The target is UPF0250 protein IL0958 from Idiomarina loihiensis: MQKTRFDELVDFPCHFTFKVMGVASDSLPDQVVEVLQEHAPGDYSPSVKPSSKGNYHSISVAVRVESQQHIEILYRSLSDIEDVRYVL

The starting binder is an antibody Fv: VH: QVQLVQSGAEVKKPGASVKVSCKASGYSFTTTSFHWVRQAPGQGLEWMGRIKAYDGETKYAPRLQDRVTMTRDTSTSTVYMELSSLRSEDTAVYYCARRQMFSLGYWGQGTTVTVSS VL: DVVMTQSPLSLPVTLGQPASISCKSSQSLLDDFGRNLLNWFQQRPGQSPRRLIYWASIRDSGVPDRFSGSGSGTDFTLKISRVEAEDVGVYYCMQSLQLPWTFGQGTRLEIK

Predicted starting complex, target first:
Amino acid sequence: MQKTRFDELVDFPCHFTFKVMGVASDSLPDQVVEVLQEHAPGDYSPSVKPSSKGNYHSISVAVRVESQQHIEILYRSLSDIEDVRYVL
Amino acid sequence: QVQLVQSGAEVKKPGASVKVSCKASGYSFTTTSFHWVRQAPGQGLEWMGRIKAYDGETKYAPRLQDRVTMTRDTSTSTVYMELSSLRSEDTAVYYCARRQMFSLGYWGQGTTVTVSS
Amino acid sequence: DVVMTQSPLSLPVTLGQPASISCKSSQSLLDDFGRNLLNWFQQRPGQSPRRLIYWASIRDSGVPDRFSGSGSGTDFTLKISRVEAEDVGVYYCMQSLQLPWTFGQGTRLEIK
């Protein structure tokens, strides 16, 4: 299912969970939150877990999003973090 | 909109240093990385290095490692590239570029550095 | 370092005709998540490079659909279905799988 059809099936605002995969780094969760504050100000407590491979950490955070465009901005901005390798 | 605006052209003598600035606007500066790429007249693109804006961590091309220094100033959203011990072969246009989608999505206008006697 | 090799280095093309540029890497550009981290840039005369394609085949915003990228692993191709006068310039591939990021030598596209 393409992400561009999400807004046709869901009423906004809603909560969307981003899963950010990146190189293990103590500062990576703080960098994720900094992106969220830029585009969706709020209080965040990201969940951090080792990946199945152990080379990456998985950071999960729920974000209140206003539209499909808001999701797309967040996706691109999270992907811009140097240590990020994948964003779901 | 992301924009990268670089400092103006420089003329230098061999043995001098040059410091080029690149001011970023748009999204948060600290959560991304900036790269420097140069292009000698009539030549291709050469990757020089990358700086993380968050903590200032750098990685340089091995060929330039002894002469290049990259820094950033988060209060002005500006990254800098300094190249020392200039030679005529360092005559080039120097570009800053911003990481985007695991690539170089945004480029500055370029800064011409001319090294001549 | 990953070596990127482009061919041809000079590409004269008749207006309205297709053009094709090859880029080969010395090792696979496939990342752990199934993406090929190969990029195409256009540099028009006197201008900064502009990204056309990322992840081998994804067209950047504002890039005309006559540009397309394909390939996987070590072999990649940029195609222009119908060359226009504004397409004159130098085209570069770049790998972004590992530092140092490295460029191909460039392909100079000219209208003959």

The site spans an acidic helical surface, a loop carrying Glu82 and Asp83, and a strand patch of Met21, Tyr56, Arg85 and Tyr86. VH covers the helices and loop, while VL CDR-L1 meets the strands. All structures and binding effects here come from computed models of the complex, not from measurement.

Binder residues are labeled VH or VL and numbered sequentially along each chain; unlabeled residues are the target's. Each variant is built on and compared with the template, the best design so far.

## Variant 1: VH 98 and 99

VH Arg98His with VH Arg99His is expected to hurt binding. In CDR-H3, VH Arg98 forms a salt bridge with Asp80, while VH Arg99 pairs with Glu82 and hydrogen-bonds to the backbone of Asp80 and Val84. The histidines keep little beyond packing on Glu82, probably because they are shorter and largely uncharged.

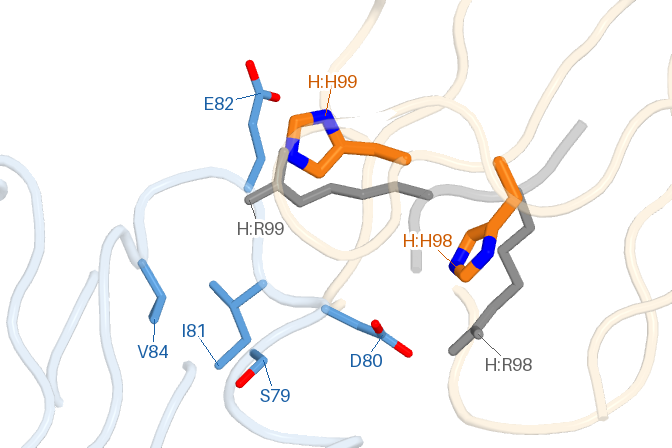
VH Arg98His and VH Arg99His near Asp80, Glu82 and Val84, with old side chains gray, new ones orange and target residues blue. Each close-up shows one of several predicted models, with close polar atoms joined by dashes; the text goes by what most predictions agree on, which may be fewer bonds.

## Variant 2: VH 28 and 102

Combining VH Ser28Gly and VH Phe102Gln leaves predicted binding about the same. Glutamine gives up the ring's packing against Ser79, Val84 and Arg85, while the glycine backbone hydrogen-bonds to Glu38, which serine only grazes. Gain and loss may offset each other.

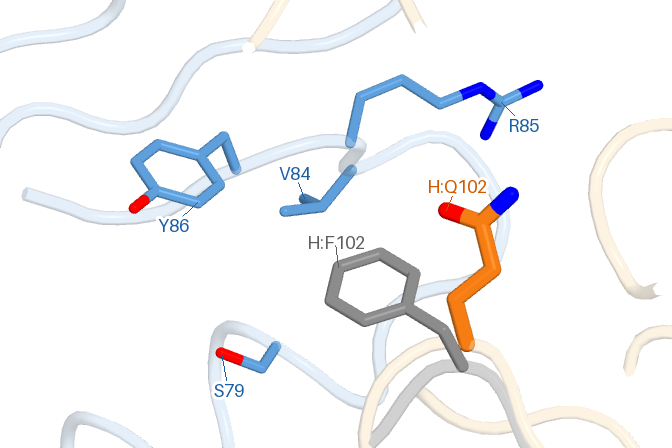
VH Phe102Gln beside Ser79, Val84 and Arg85.

## Variant 3: VL 35

The calculation is essentially indifferent to VL Arg35Gln. This CDR-L1 position loses its hydrogen bond to the Arg85 backbone but still rests against Tyr86, suggesting that the bond adds little overall.

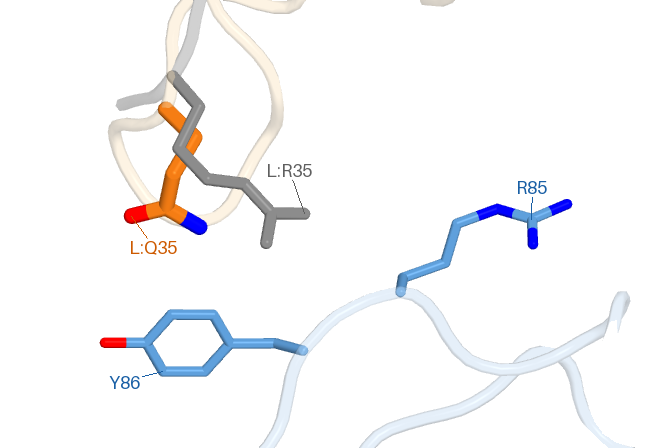
VL Arg35Gln next to Arg85 and Tyr86.

## Variant 4: VH 30 and 54

With VH Thr30His and VH Tyr54Ser, the modelled interface deteriorates. Histidine preserves threonine's hydrogen bond to Glu34 and adds packing. In CDR-H2, serine replaces aromatic packing on Ser27 and Gln31 with a hydrogen bond to Gln31. Losing the ring may be costly, but the VH Arg98 salt bridge also disappears, and neither substitution is tested alone.

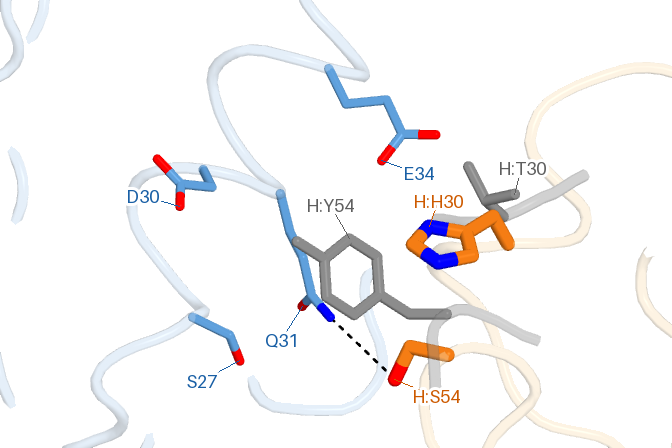
VH Tyr54Ser and VH Thr30His with Ser27, Gln31 and Glu34.

## Variant 5: VH 27 and VL 33

VH Tyr27His plus VL Phe33Gln gives a poorer predicted binder. Histidine still lies against His39, but glutamine reaches only Tyr86, whereas phenylalanine also covers Met21, Tyr56 and Arg85. A flexible amide plausibly suits this largely hydrophobic patch less well. VH Arg99 also loses its salt bridge and its bonds to the target backbone, so the cause may be distributed.

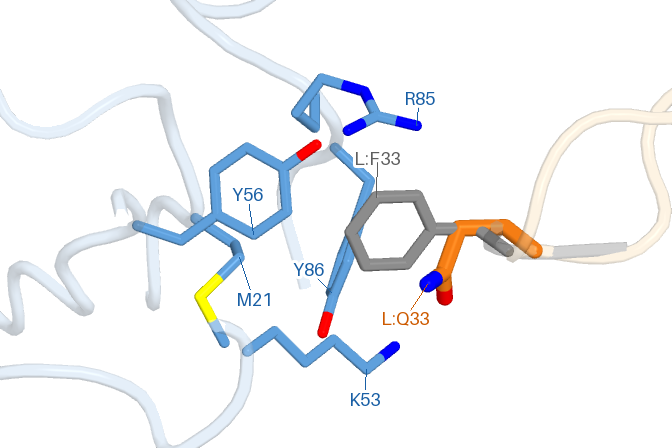
VL Phe33Gln among Met21, Tyr56, Arg85 and Tyr86.

## Variant 6: VL 35

VL Arg35Asn makes no appreciable difference to expected affinity. The short amide loses the bond to the Arg85 backbone and scarcely reaches Tyr86, so neither of arginine's contacts appears essential.

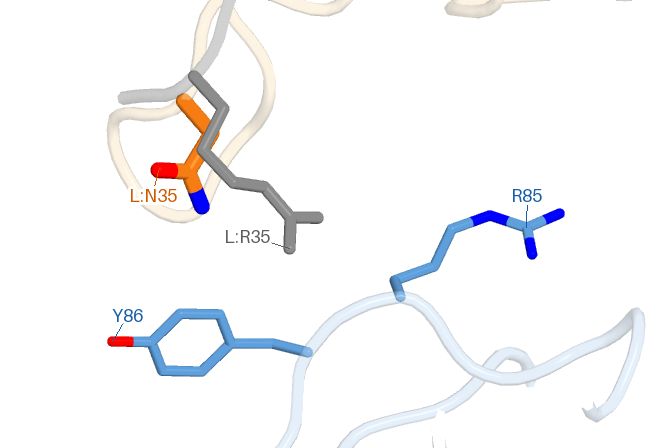
VL Arg35Asn alongside Arg85 and Tyr86.

## Variant 7: VH 33

VH Ser33Lys is strongly disfavored by the calculation. The CDR-H1 serine sits against Glu82 and hydrogen-bonds to it; with lysine, no reliable complex emerges. A positive charge might seem suited to glutamate, but VH Arg50, VH Lys52 and VH Arg99 already surround Glu82, probably leaving no room for another long cation.

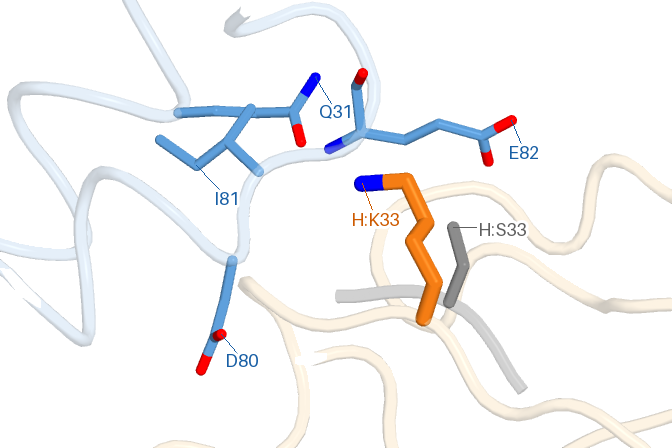
VH Ser33Lys with Gln31, Asp80, Ile81 and Glu82.

## Variant 8: VL 33

VL Phe33Tyr is expected to reduce affinity. The ring keeps Arg85 and Tyr86 but exchanges Met21 and Tyr56 for Lys53, and neighboring VL Asp32 also loses its hold on Tyr56. The added hydroxyl may be hard to accommodate where phenylalanine sits.

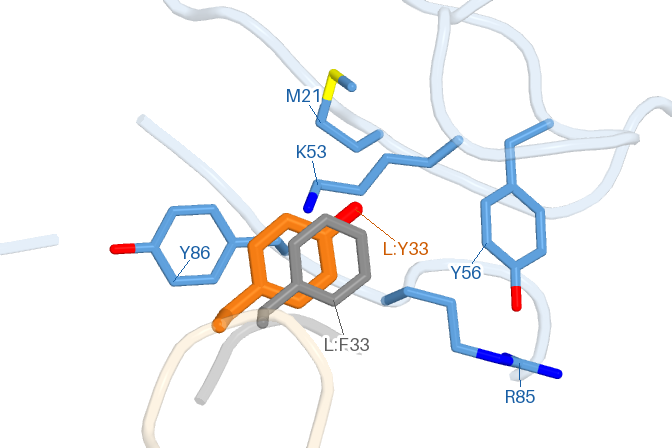
VL Phe33Tyr amid Met21, Lys53, Tyr56, Arg85 and Tyr86.

## Variant 9: VH 101 and VL 33

Pairing VH Met101His with VL Phe33Trp makes the modelled interface deteriorate sharply. Histidine loses methionine's packing on Arg76 and the backbone hydrogen bond to Asp80. Tryptophan retains Met21 and Arg85 but neither Tyr56 nor Tyr86. Other VH contacts with His39 and Asp80 vanish too, suggesting a wider disturbance that cannot be assigned to either substitution.

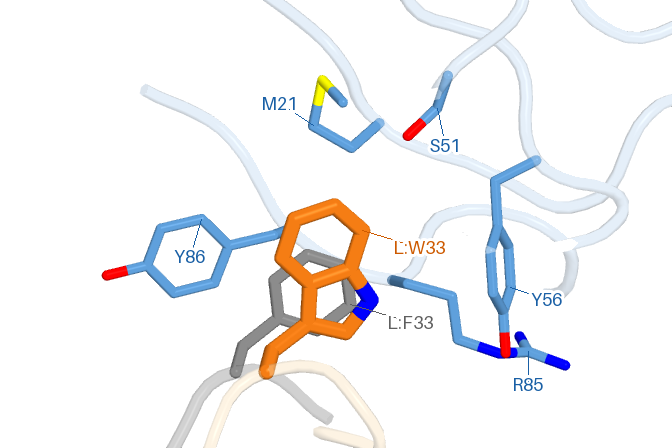
VL Phe33Trp near Met21, Tyr56, Arg85 and Tyr86.

## Variant 10: VH 99 and VL 32

VH Arg99Asn together with VL Asp32Leu yields a much poorer predicted binder. In the template, the arginine engages Glu82 and the nearby backbone, and the aspartate hydrogen-bonds to Tyr56. The variant cannot be placed on the target with confidence, so its contacts are unknown. Removing polar anchors from both chains is a plausible cause.

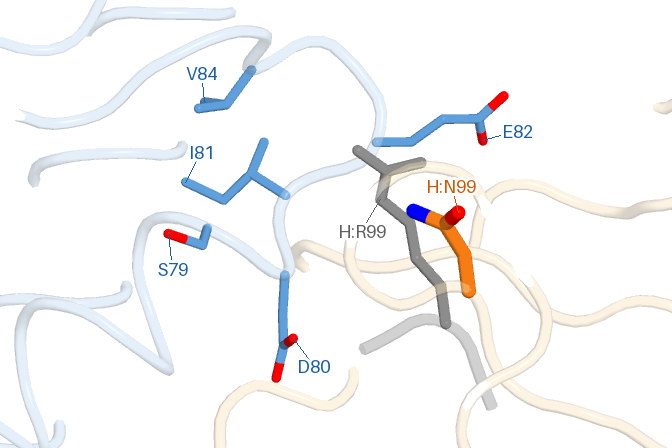
VH Arg99Asn with Asp80, Glu82 and Val84.

## Variant 11: VH 32

VH Thr32Ala is expected to help slightly. Threonine packs against Asp80 and hydrogen-bonds to its backbone, whereas alanine hardly meets it, so the contacts do not explain the gain. The substitution is carried forward into the template.

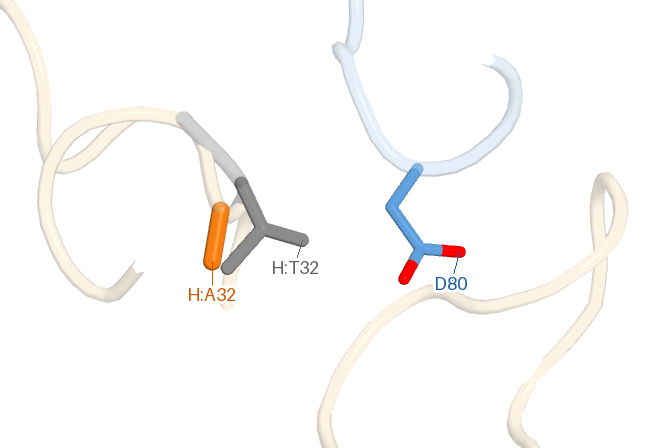
VH Thr32Ala beside Asp80.

## Variant 12: VH 30

With VH Thr30Arg, the modelled interface improves. A hydrogen bond to Glu34 gives way to a salt bridge and packing against the same residue. Arginine's reach and charge probably complement this acidic helix better than a short hydroxyl side chain does. It joins VH Ala32 in the template.

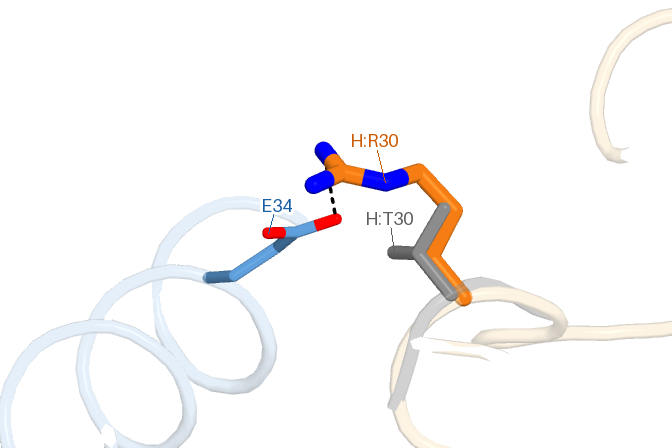
VH Thr30Arg next to Glu34.

## Variant 13: VH 28 and 102

On the updated template, VH Ser28Gly with VH Phe102Gln is about neutral in the calculation. Glycine keeps the backbone bond to Glu38 but lacks the side-chain bond that serine now makes, and glutamine largely withdraws from Val84 and Arg85. VH Arg99 loses its salt bridge while VH Arg98 regains one with Asp80, perhaps in compensation.

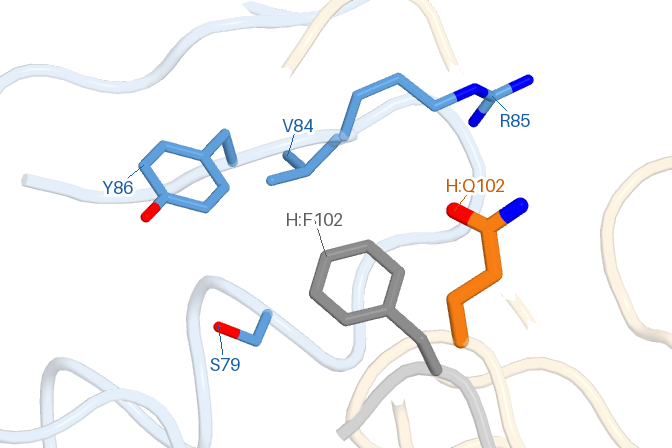
VH Phe102Gln near Val84, Arg85 and Tyr86.

## Variant 14: VH 33 and 102

VH Ser33Arg and VH Phe102Leu together are expected to reduce affinity greatly. No dependable model shows what replaces serine's bond to Glu82 or the ring's packing on Val84 and Arg85. Crowding at VH 33 is the likelier cause, since lysine alone has a similar effect there, although leucine's share is not isolated.

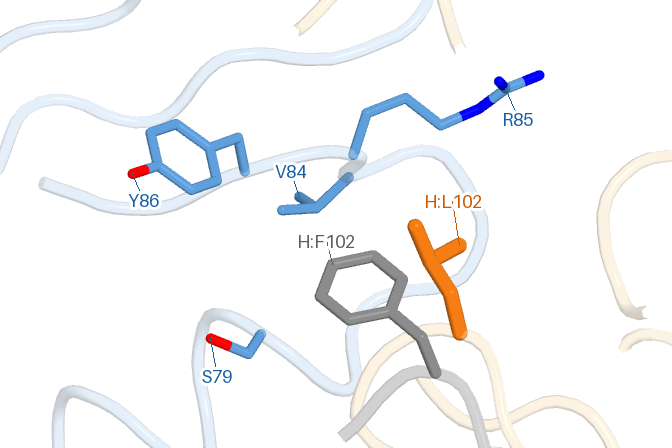
VH Phe102Leu with Ser79, Val84 and Arg85.

## Variant 15: VH 58

After VH Thr58Ala, predicted binding is essentially unchanged. Neither side chain at this CDR-H2 position makes persistent contact with the target. A hydrogen bond appears elsewhere, between VL Tyr54 and Arg76, without evident benefit.

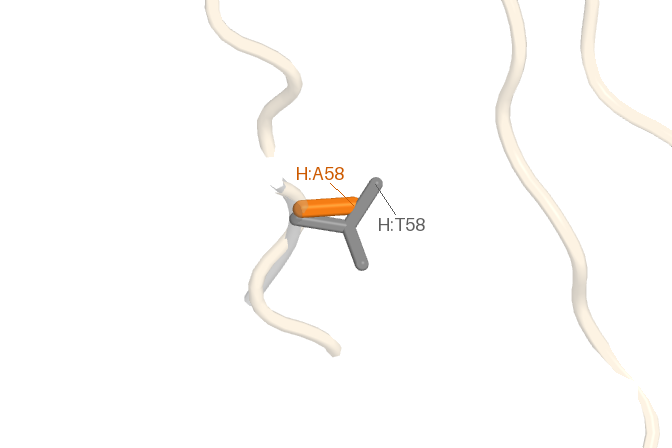
VH Thr58Ala, with no target residue close enough to draw.

## Variant 16: VH 28

VH Ser28Asn is neither favored nor disfavored by the calculation. Hydrogen bonding moves from Glu38 to His39 and Ser77, while nearby CDR-H1 residues lose some packing on Glu34 and Glu82. This looks like an even exchange, and serine stays.

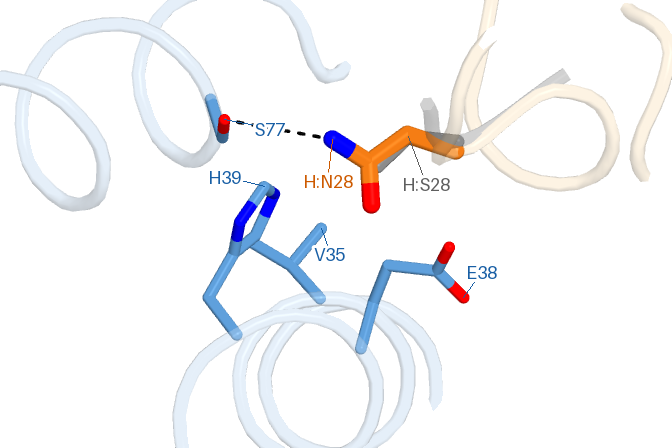
VH Ser28Asn among Glu38, His39 and Ser77.

## Variant 17: VH 99 and 100

VH Arg99Gln with VH Gln100Tyr is expected to hurt substantially. Glutamine hydrogen-bonds to Glu82 but lacks arginine's salt bridge and its bonds to the backbone of Ser79, Asp80, Ile81 and Val84. Tyrosine keeps the packing on Asp80 and adds packing and a hydrogen bond at Arg76. Loss of the arginine network may dominate, consistent with the other VH 99 variants.

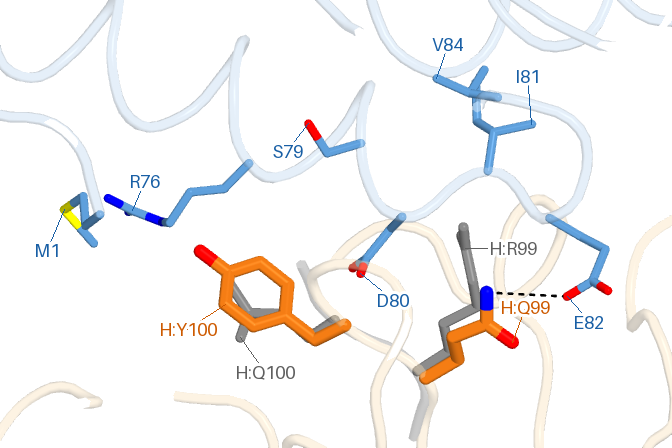
VH Arg99Gln and VH Gln100Tyr with Arg76, Asp80, Glu82 and Val84.

## Variant 18: VH 100 and VL 35

VH Gln100Glu combined with VL Arg35Gln makes a slightly better predicted binder. Where VH Gln100 rests on Asp80, glutamate forms a salt bridge with Arg76, although its proximity to the negative Asp80 may limit the benefit. VL Gln35 keeps Tyr86 and loses the bond to the Arg85 backbone. In the framework, VL Tyr54 gains a hydrogen bond to Arg76, and VL Arg51 brings a like charge near that residue.

Because VL Arg35Gln alone is neutral on an earlier template, the glutamate is the likelier contributor. Both substitutions enter the template.

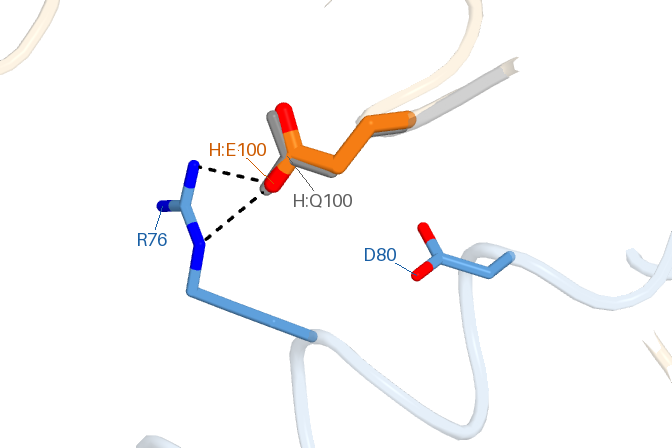
VH Gln100Glu near Arg76 and Asp80.

## Variant 19: VH 28

On this template, VH Ser28Asn leaves expected affinity about level. Asparagine trades serine's hydrogen bonds with Glu38 for packing there and a bond to His39. The two polar arrangements seem comparable, and the template is retained.

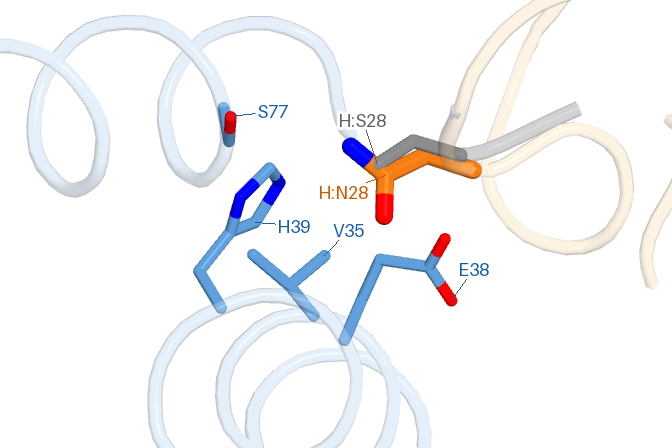
VH Ser28Asn beside Val35, Glu38 and His39.

## The resulting design

Variant 18 is the best overall, carrying VH Thr30Arg, VH Thr32Ala, VH Gln100Glu and VL Arg35Gln. It is a far better predicted binder than the start, and its interface is modelled with confidence.

Its sequence is: VH: QVQLVQSGAEVKKPGASVKVSCKASGYSFRTASFHWVRQAPGQGLEWMGRIKAYDGETKYAPRLQDRVTMTRDTSTSTVYMELSSLRSEDTAVYYCARREMFSLGYWGQGTTVTVSS VL: DVVMTQSPLSLPVTLGQPASISCKSSQSLLDDFGQNLLNWFQQRPGQSPRRLIYWASIRDSGVPDRFSGSGSGTDFTLKISRVEAEDVGVYYCMQSLQLPWTFGQGTRLEIK

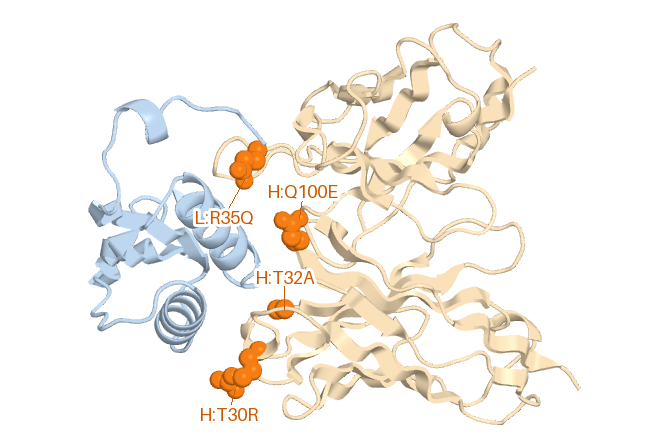
The whole final complex, with the target pale blue, the binder pale orange and side chains that differ from the start as orange spheres.

## What the target wants

The predictions favor positive side chains placed where they can reach the target's acids: VH Arg30 at Glu34, VH Arg50 and VH Arg99 at Glu82, and VH Lys52 at Asp83. VH Arg99 also bonds to the target backbone, and every variant replacing it is disfavored, though each carries a second substitution. Within this cluster, VH 33 appears to need a small hydrogen-bonding residue such as serine; lysine and arginine are best avoided there.

On the strand patch, the models prefer phenylalanine at VL 33, with VL Asp32 bonding to Tyr56. Even tyrosine at VL 33 is disfavored, as are the paired variants containing glutamine or tryptophan. Near Arg76 and Asp80, the predictions lean modestly toward glutamate at VH 100 and alanine at VH 32. The packing residues VH Tyr54 and VH Met101 are worth keeping, on evidence from paired substitutions only.

VH 28, VH 58 and VL 35 tolerate the replacements tried, as does VH 102 when glutamine accompanies VH Gly28. These positions offer the most predicted freedom, provided the cluster around Glu82 stays uncrowded and the VL Phe33 ring stays in place.